# Point mutants of an antibody Fv against ribosomal protein bL21

The starting design is an antibody Fv of 234 residues that finds no well-defined position on its target, large ribosomal subunit protein bL21 from unclassified Elusimicrobiota. All structures here are models, and effects on binding are predicted from them, not measured.

Target: MYAIVLIGNKQYKVSEGESILVDKLLKNDGEELVIESVLMINKESESIIGNPSIKNAKVIAEVTTQTKGPKVISFKRRRKKGYKKTRGHRTELTELKIKKIQVE

Starting design: VH: QVQLVQSGAEVKKPGASVKVSCKGSGYTFKDSFIHWVRQAPGQRLEWIGEINPRRGKAYYNQKFKGRVTLTVDISASTAYMELSSLRSEDTAVYYCARDANELSSGQQLDVWGQGTLVTVSS VL: DVVMTQSPLSLPVTPGEPASISCRSSQSDFEENQLLTVNWYLQKPGQSPQLLIYGLLFRASGVPDRFSGSGSGTDFTLKISRVEAEDVGVYYCMQDWYGFYTFGQGTKVEIK

The two are predicted to dock like this:
């Protein structure tokens, strides 16, 4: 099971138990967050698709660390080739642990 | 209601500096980044930089690095942009805009100030 | 550097007709779990820009439902199902790439 969510100005594919890196959020480490902009939930037997978001769907996440590129980004970028580094700007990132994907 | 109110128009000579203020109201000032964007006459919008109010940490478009300084005064709910060594091509309207850093919103540059015209002429 | 390219740059319209504005990002590849979005802004004559569409698909508060966003990969579209006189102005797409914000050239929409 996975969901597609909007966090900031980007969409992310997320699964329960996964850690993801998102653009910097002004939140404290350990803070539990509710992501309500859920565009899709894919279950083994069906998909729920929003218009554009799924009503009453949410993803519960926890801020685990505040970090900086390019360590994780450089690894994935090496795999994709062709990525160009943003000139003179170092992106701050927030690590989120995806705790639960729910629809009520 | 969320508002950003900027300081008034400025006329400057080449080589001078200008400092534009942007006062936020109707929200918790330290919870949102403040961006600065300029628009020269008849030109596209151009991003200058952003500042994290919690830490006072600024990030700059490299084009302006070395000439621009972004600061905040949290107690006054006010952000500042200072641009030094002014040239005639710096004549533009300078906007502040907030970045509503909310997970469920995703709305970047959702509220803009009214703009501040900076004219650089001999 | 990421470049956002809009087309057309000038769009004369007749009220009541549909309009469509394209925006293309020069960004090539993405992270496996990341999909690109854009925001759209309208700058009416003599005004500050206002947010129309965020996160590719979402209308900002107070934006009429005749405005819609779409796209995939690096190609994005803003559609106005029926243009009204108050829709005139310059439309900008914007993308955040690793905290660097880039606007398109703008598309000037004006009544024929």
């Amino acid at each position: 099971m996975y969901a597609i969510v909007l966090i900031g100005n980007k969409q992310y594919k997320v699964s329960e138990g996964e850690s993801i890196l998102v653009d910097k959020l002004l939140k404290n480490d350990g803070e539990e967050l509710v992501i309500e902009s859920v565009l899709m939930i894919n279950k083994e037997s069906e998909s729920i698709i929003g218009n554009p978001s799924i009503k009453n769907a949410k993803v519960i996440a926890e801020v685990t660390t505040q970090t900086k590129g390019p360590k994780v980004i450089s690894f994935k970028r090496r795999r994709k080739k062709g990525y160009k580094k943003t000139r003179g700007h170092r992106t701050e990132l927030t690590e989120l642990k995806i705790k639960k994907i729910q629809v009520e | 209601q969320v508002q950003l109110v900027q300081s008034g128009a400025e006329v400057k000579k080449p080589g001078a500096s200008v400092k534009v203020s942007c006062k936020g109201s109707g929200y918790t000032f330290k919870d949102s980044f403040i961006h600065w964007v300029r628009q020269a006459p008849g030109q596209r919008l151009e991003w200058i930089g952003e500042i994290n109010p919690r830490r006072g940490k600024a990030y700059y478009n490299q084009k302006f690095k070395g000439r621009v300084t972004l600061t905040v005064d949290i107690s006054a709910s006010t952000a500042y942009m200072e641009l030094s060594s002014l040239r005639s091509e710096d004549t533009a309207v300078y906007y502040c805009a907030r970045d509503a850093n909310e997970l469920s919103s995703g709305q970047q540059l959702d509220v803009w100030g009214q703009g501040t015209l900076v004219t650089v002429s001999s | 550097d990421v470049v956002m390219t809009q087309s057309p740059l000038s769009l004369p319209v007749t009220p009541g007709e549909p309009a469509s504005i394209s925006c293309r990002s020069s960004q090539s590849d993405f992270e496996e779990n990341q999909l690109l979005t854009v925001n759209w802004y309208l700058q009416k004559p003599g005004q500050s820009p206002q947010l129309l569409i965020y996160g590719l698909l979402f209308r900002a508060s107070g934006v009429p439902d005749r405005f819609s966003g779409s796209g995939s990969g690096t190609d994005f579209t803003l559609k106005i199902s029926r243009v009204e006189a108050e829709d005139v102005g310059v439309y900008y797409c914007m993308q955040d790439w690793y905290g660097f914000y880039t606007f398109g050239q703008g598309t000037k929409v004006e009544i024929k």

Binder residues are labelled VH or VL and numbered sequentially along each chain, not by an antibody scheme. Each mutant is compared with the working design, the best one so far.

## 1. VH p.Gln108Leu

VH p.Gln108Leu, in CDR-H3, ranks better than the start. The Fv now has a defined pose, with the leucine resting against target Asn9. Leucine is easier to bury than a polar amide, which may help the loop settle. This mutant becomes the working design.

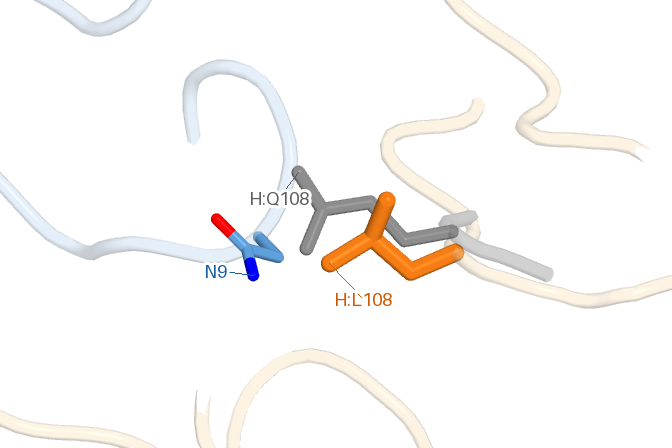
VH p.Gln108Leu beside target Asn9, with the old side chain in gray, the new one in orange and the target in blue. In every panel, a dashed line is a polar contact in that particular model; the text goes by what most predictions agree on, which may be fewer bonds.

## 2. VL p.Gly55Tyr

With VL p.Gly55Tyr, in CDR-L2, predicted affinity falls sharply. The glycine backbone hydrogen-bonds to target Gln11, whereas the mutant cannot be placed reliably. A backbone this close to the target probably leaves no room for an aromatic ring. Glycine stays.

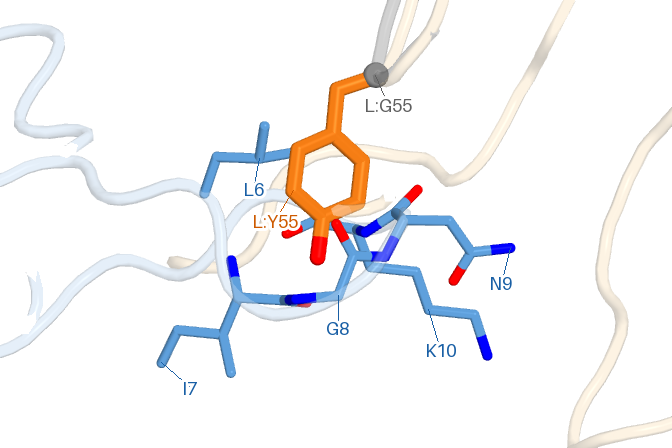
VL p.Gly55Tyr laid onto the working design's pose, with target Leu6 through Lys10.

## 3. VL p.Tyr98Glu

VL p.Tyr98Glu, in CDR-L3, is predicted to destabilize the complex. The tyrosine lies against target Val72 and makes a backbone hydrogen bond to target Thr91; with glutamate, the pose becomes uncertain. A carboxylate is likely a poor substitute for a ring beside a nonpolar valine. The mutation is dropped.

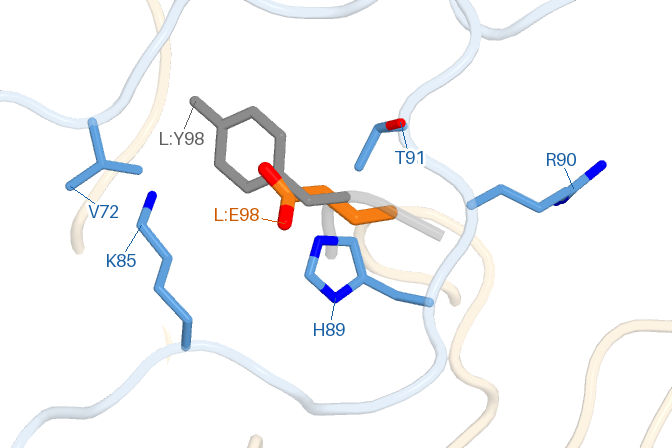
VL p.Tyr98Glu with target Val72, Lys85, His89, Arg90 and Thr91.

## 4. VL p.Gly55Asn

VL p.Gly55Asn ranks far worse. The pose that lets this CDR-L2 backbone bond to target Gln11 again gives way to an unreliable one. Since asparagine is much smaller than tyrosine, the site may tolerate almost no side chain, or may need a backbone conformation that favors glycine. The working design is unchanged.

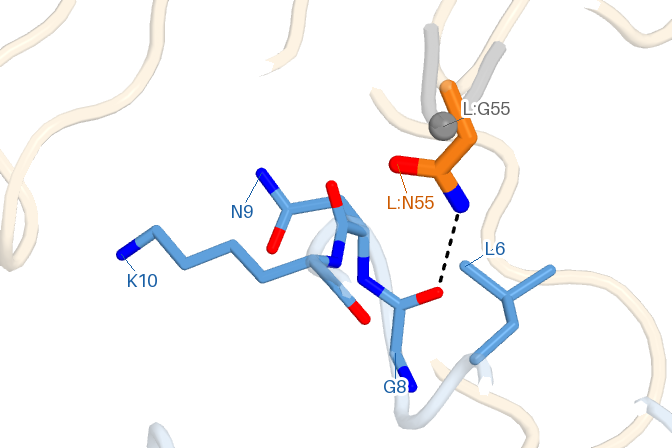
VL p.Gly55Asn with target Leu6, Gly8, Asn9 and Lys10.

## 5. VH p.Phe33Tyr

Computed binding goes down with VH p.Phe33Tyr, in CDR-H1. Phenylalanine makes a nonpolar contact with target Leu26, while the mutant has no settled placement. The only addition is a hydroxyl, which may crowd the site or be buried without a partner. Phenylalanine is retained.

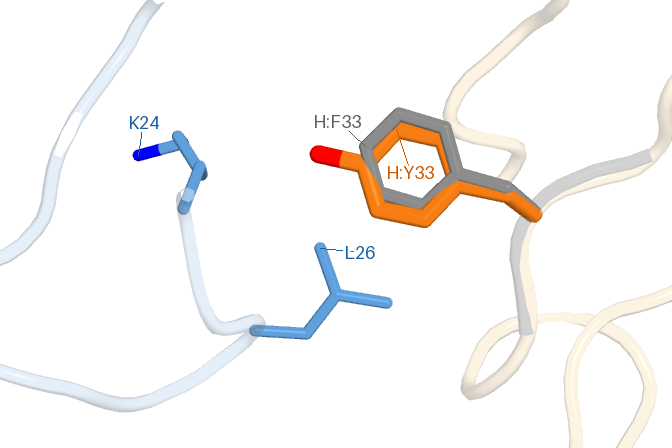
VH p.Phe33Tyr laid onto the working design's pose, with target Lys24 and Leu26.

## 6. VH p.Phe33Leu

VH p.Phe33Leu is predicted to be harmful. No dependable pose replaces the one in which the ring meets target Leu26. Leucine is also hydrophobic, so the size and flat shape of phenylalanine seem to matter as well. The mutant is set aside.

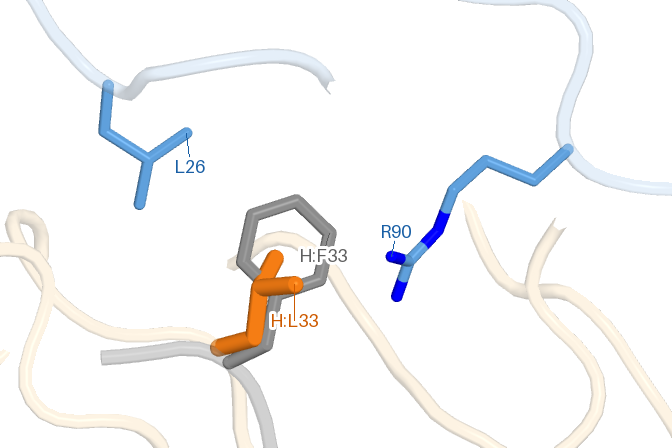
VH p.Phe33Leu with target Leu26 and Arg90.

## 7. VH p.Arg54Gly

Predicted affinity falls with VH p.Arg54Gly, in CDR-H2. The arginine only grazes target Leu26, yet without it the Fv has no clear orientation. So faint a contact does not explain the result, though glycine may make the loop too flexible. Arginine stays.

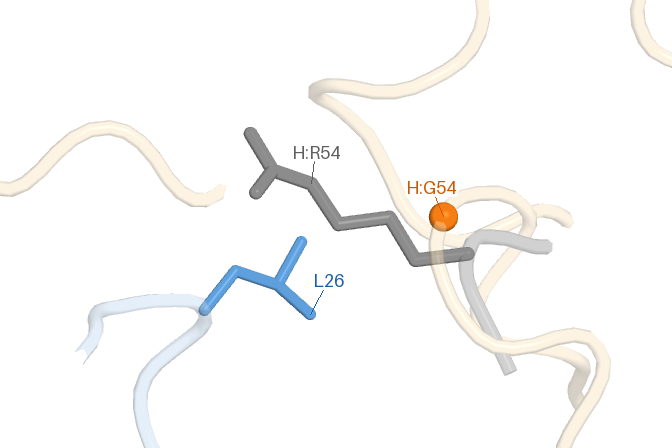
VH p.Arg54Gly with target Leu26.

## 8. VL p.Leu56Ser

VL p.Leu56Ser, in CDR-L2, ranks far better. Both leucine and serine merely brush target Gln11, but elsewhere VH Leu103 gains a backbone-to-backbone hydrogen bond with target Gly8. The benefit may be indirect, with a small polar residue letting the neighboring loops seat more closely. The mutation joins VH p.Gln108Leu in the working design.

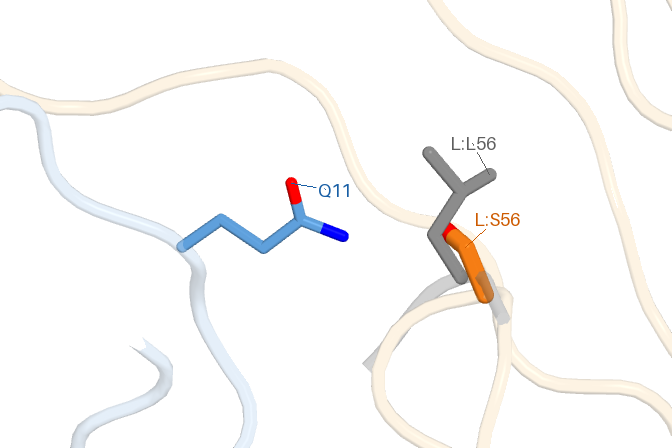
VL p.Leu56Ser with target Gln11.

## 9. VL p.Ser56Arg

VL p.Ser56Arg is predicted to destabilize the complex severely. Serine sits just within reach of target Gln11, whereas arginine leaves the placement in doubt. Serine outranks both leucine and arginine, which suggests a preference for a small side chain, and it is kept.

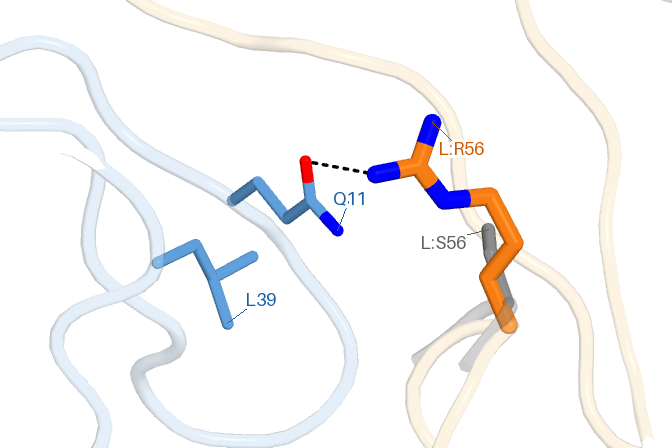
VL p.Ser56Arg with target Gln11 and Leu39.

## 10. VH p.Phe33Lys

VH p.Phe33Lys ranks worse. In the current working design the ring lightly touches target Arg90 and Glu92; lysine finds no lasting partner, and the pose shifts. VH Asp31 loses contact with target Leu26, VH Asn52 loses its hydrogen bond to target Glu92, and VH Arg55 exchanges one like-charged neighbor, target Lys68, for another, target Lys24.

New contacts from VH Leu103 to target Leu25 and from VL Gln34 to target Lys10 apparently do not compensate. Phenylalanine may help shape the binding surface, and it stays.

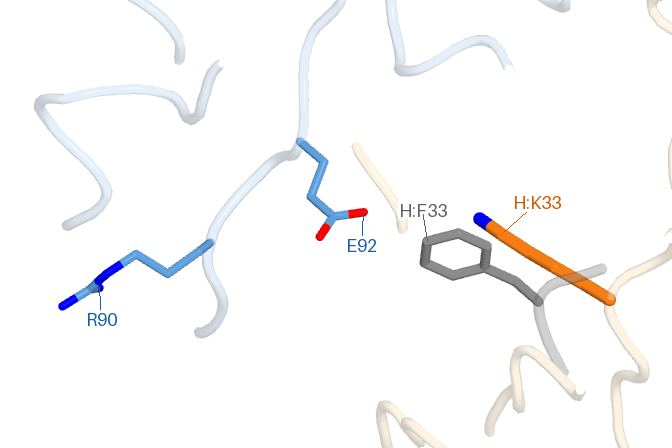
VH p.Phe33Lys with target Arg90 and Glu92.

## 11. VL p.Thr37Glu

Computed binding goes down steeply with VL p.Thr37Glu, in CDR-L1. Threonine hydrogen-bonds to the backbone of target Asn9 and fits against target Lys10 and Gln11. The mutant has no trustworthy pose, plausibly because glutamate is longer and cannot donate a hydrogen bond as the hydroxyl can. The mutation is dropped.

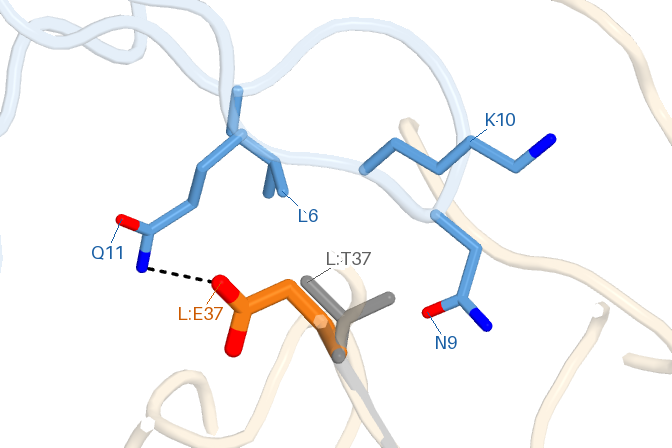
VL p.Thr37Glu with target Leu6, Asn9, Lys10 and Gln11.

## 12. VH p.Arg55Lys

VH p.Arg55Lys, in CDR-H2, is predicted to be harmful. Arginine lies against target Glu92 and forms a salt bridge with it, despite the nearby positive charge of target Lys68. Lysine loses that bridge and sits near target Lys24, also positive.

VH Leu103 gains contact with target Leu25, and VL Trp97 with target Arg87, but the reach and broad guanidinium group of arginine seem to be worth more. Arginine is retained.

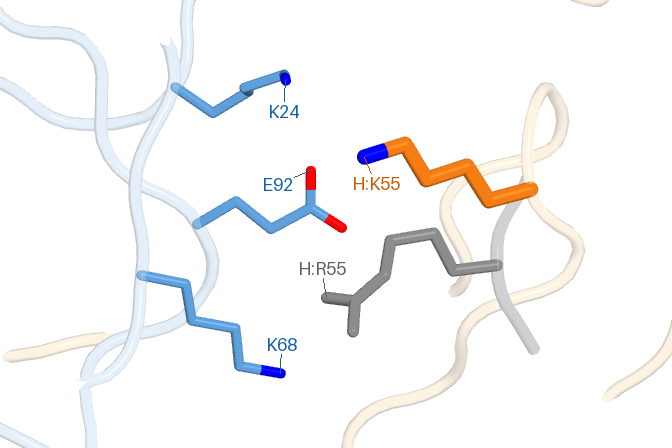
VH p.Arg55Lys with target Lys24, Lys68 and Glu92.

## 13. VL p.Glu31His

Predicted affinity holds about level with VL p.Glu31His, in CDR-L1. Glutamate only skims target Arg78, and histidine makes no persistent contact. The opposite charges probably meet too loosely to contribute much. The working design keeps glutamate.

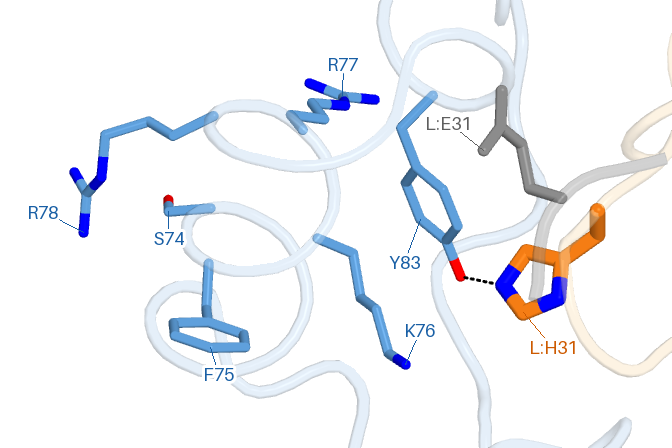
VL p.Glu31His with target Ser74 through Arg78, and Tyr83.

## 14. VL p.Thr37Gln

VL p.Thr37Gln ranks worse. Glutamine still touches target Lys10 but lacks threonine's contact with target Gln11 and its bond to the backbone of target Asn9. VL Asn39 also loses its hydrogen bond to that asparagine. Together with the glutamate mutant, this suggests that a longer side chain fits poorly even when uncharged. Threonine stays.

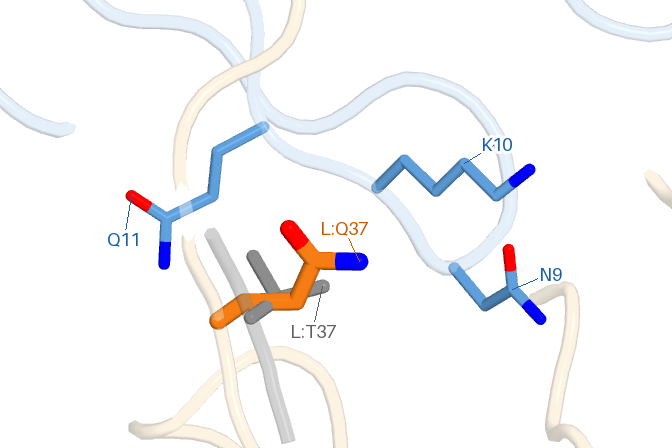
VL p.Thr37Gln with target Asn9, Lys10 and Gln11.

## 15. VL p.Asp96Lys

Predicted affinity rises with VL p.Asp96Lys, in CDR-L3. Aspartate forms a salt bridge with target Lys10 but lies close to the negative charge of target Asp23. Lysine pairs with that aspartate instead, and also rests on target Asn9 and makes a backbone hydrogen bond to it.

The pose shifts, bringing VH Phe33 and VH Arg54 against target Leu26 and VH Glu102 into a salt bridge with target Lys27. VH Asp31 leaves target Leu26, VH Asn52 loses its bond to target Glu92, and VH Arg55 moves away from target Lys68. Turning a repulsion into an attraction probably helps, although the rearrangement may contribute too. The mutation is carried forward.

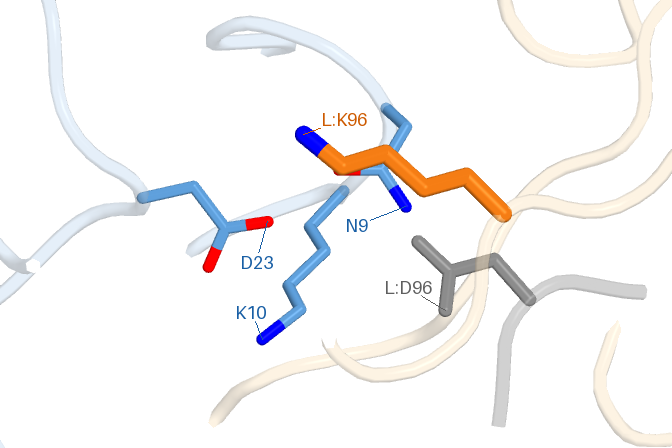
VL p.Asp96Lys with target Asn9, Lys10 and Asp23.

## 16. VH p.Asn52Arg

VH p.Asn52Arg, in CDR-H2, ranks about the same. Asparagine now has only glancing contact with target Lys24 and Leu26, while arginine forms a salt bridge with target Glu92. Target Leu26 gains contact with VH Leu103 but loses VH Arg54, and VL Phe100 meets target His89. These changes may cancel, or the bridge may add little because VH Arg55 already pairs with the same glutamate. The mutation is not adopted.

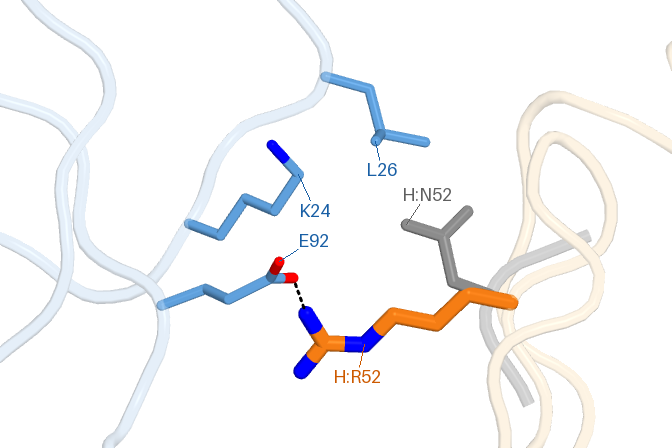
VH p.Asn52Arg with target Lys24, Leu26 and Glu92.

## 17. VH p.Lys30Phe

VH p.Lys30Phe, in CDR-H1, is predicted to be harmless, with no clear gain. Either side chain scarcely reaches target Leu26. Elsewhere, VH Lys57 moves away from the like charge of target Lys68 while VH Tyr59 loses contact with target His89, changes that may offset each other. Lysine stays.

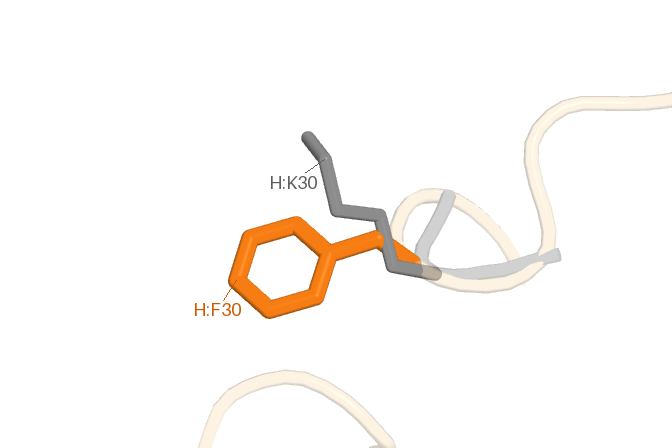
VH p.Lys30Phe, with no target residue close enough to be drawn.

## The final design

The best design carries VH p.Gln108Leu, VL p.Leu56Ser and VL p.Asp96Lys. It ranks far better than the start, and its interface is predicted with confidence.

Final design: VH: QVQLVQSGAEVKKPGASVKVSCKGSGYTFKDSFIHWVRQAPGQRLEWIGEINPRRGKAYYNQKFKGRVTLTVDISASTAYMELSSLRSEDTAVYYCARDANELSSGQLLDVWGQGTLVTVSS VL: DVVMTQSPLSLPVTPGEPASISCRSSQSDFEENQLLTVNWYLQKPGQSPQLLIYGSLFRASGVPDRFSGSGSGTDFTLKISRVEAEDVGVYYCMQKWYGFYTFGQGTKVEIK

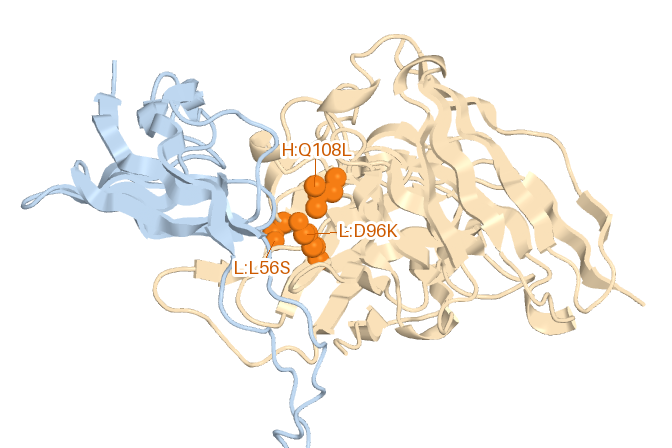
The whole final complex, with the target in pale blue, the binder in pale orange and the side chains that differ from the start as orange spheres.

## What this target wants from a binder

The predictions favor a binder that hydrogen-bonds to the target's backbone between Gly8 and Lys13. VL Asn33, Leu35 and Thr37 pair backbone to backbone with target Lys13, Gln11 and Asn9, respectively, and VH Ser104 does so with target Gly8. Compact residues do best near this stretch: threonine with its hydroxyl at VL 37, glycine at VL 55 and serine at VL 56.

Nonpolar contacts surround these bonds. VH Phe33 and Arg54 cover target Leu26, and VH Leu103 meets target Leu25. VL Tyr54, Leu57 and Phe58, which no mutant tests, cover a patch that includes target Leu6, Leu39 and Pro52. Leucine is favored over glutamine at VH 108, and tyrosine over glutamate at VL 98, although neither is among the final contacts.

Charges are favored where they reach an opposite charge: VL Lys96 with target Asp23, VH Arg55 with target Glu92, and the untested VH Glu102 with target Lys27. An extra arginine at VH 52 brings no predicted gain, nor do the peripheral changes at VH 30 and VL 31.

The predictions argue against larger side chains at VL 37, 55 and 56, and against glycine at VH 54. They also disfavor some swaps that look conservative, namely tyrosine or leucine for VH Phe33 and lysine for VH Arg55, where shape appears to matter along with chemical class.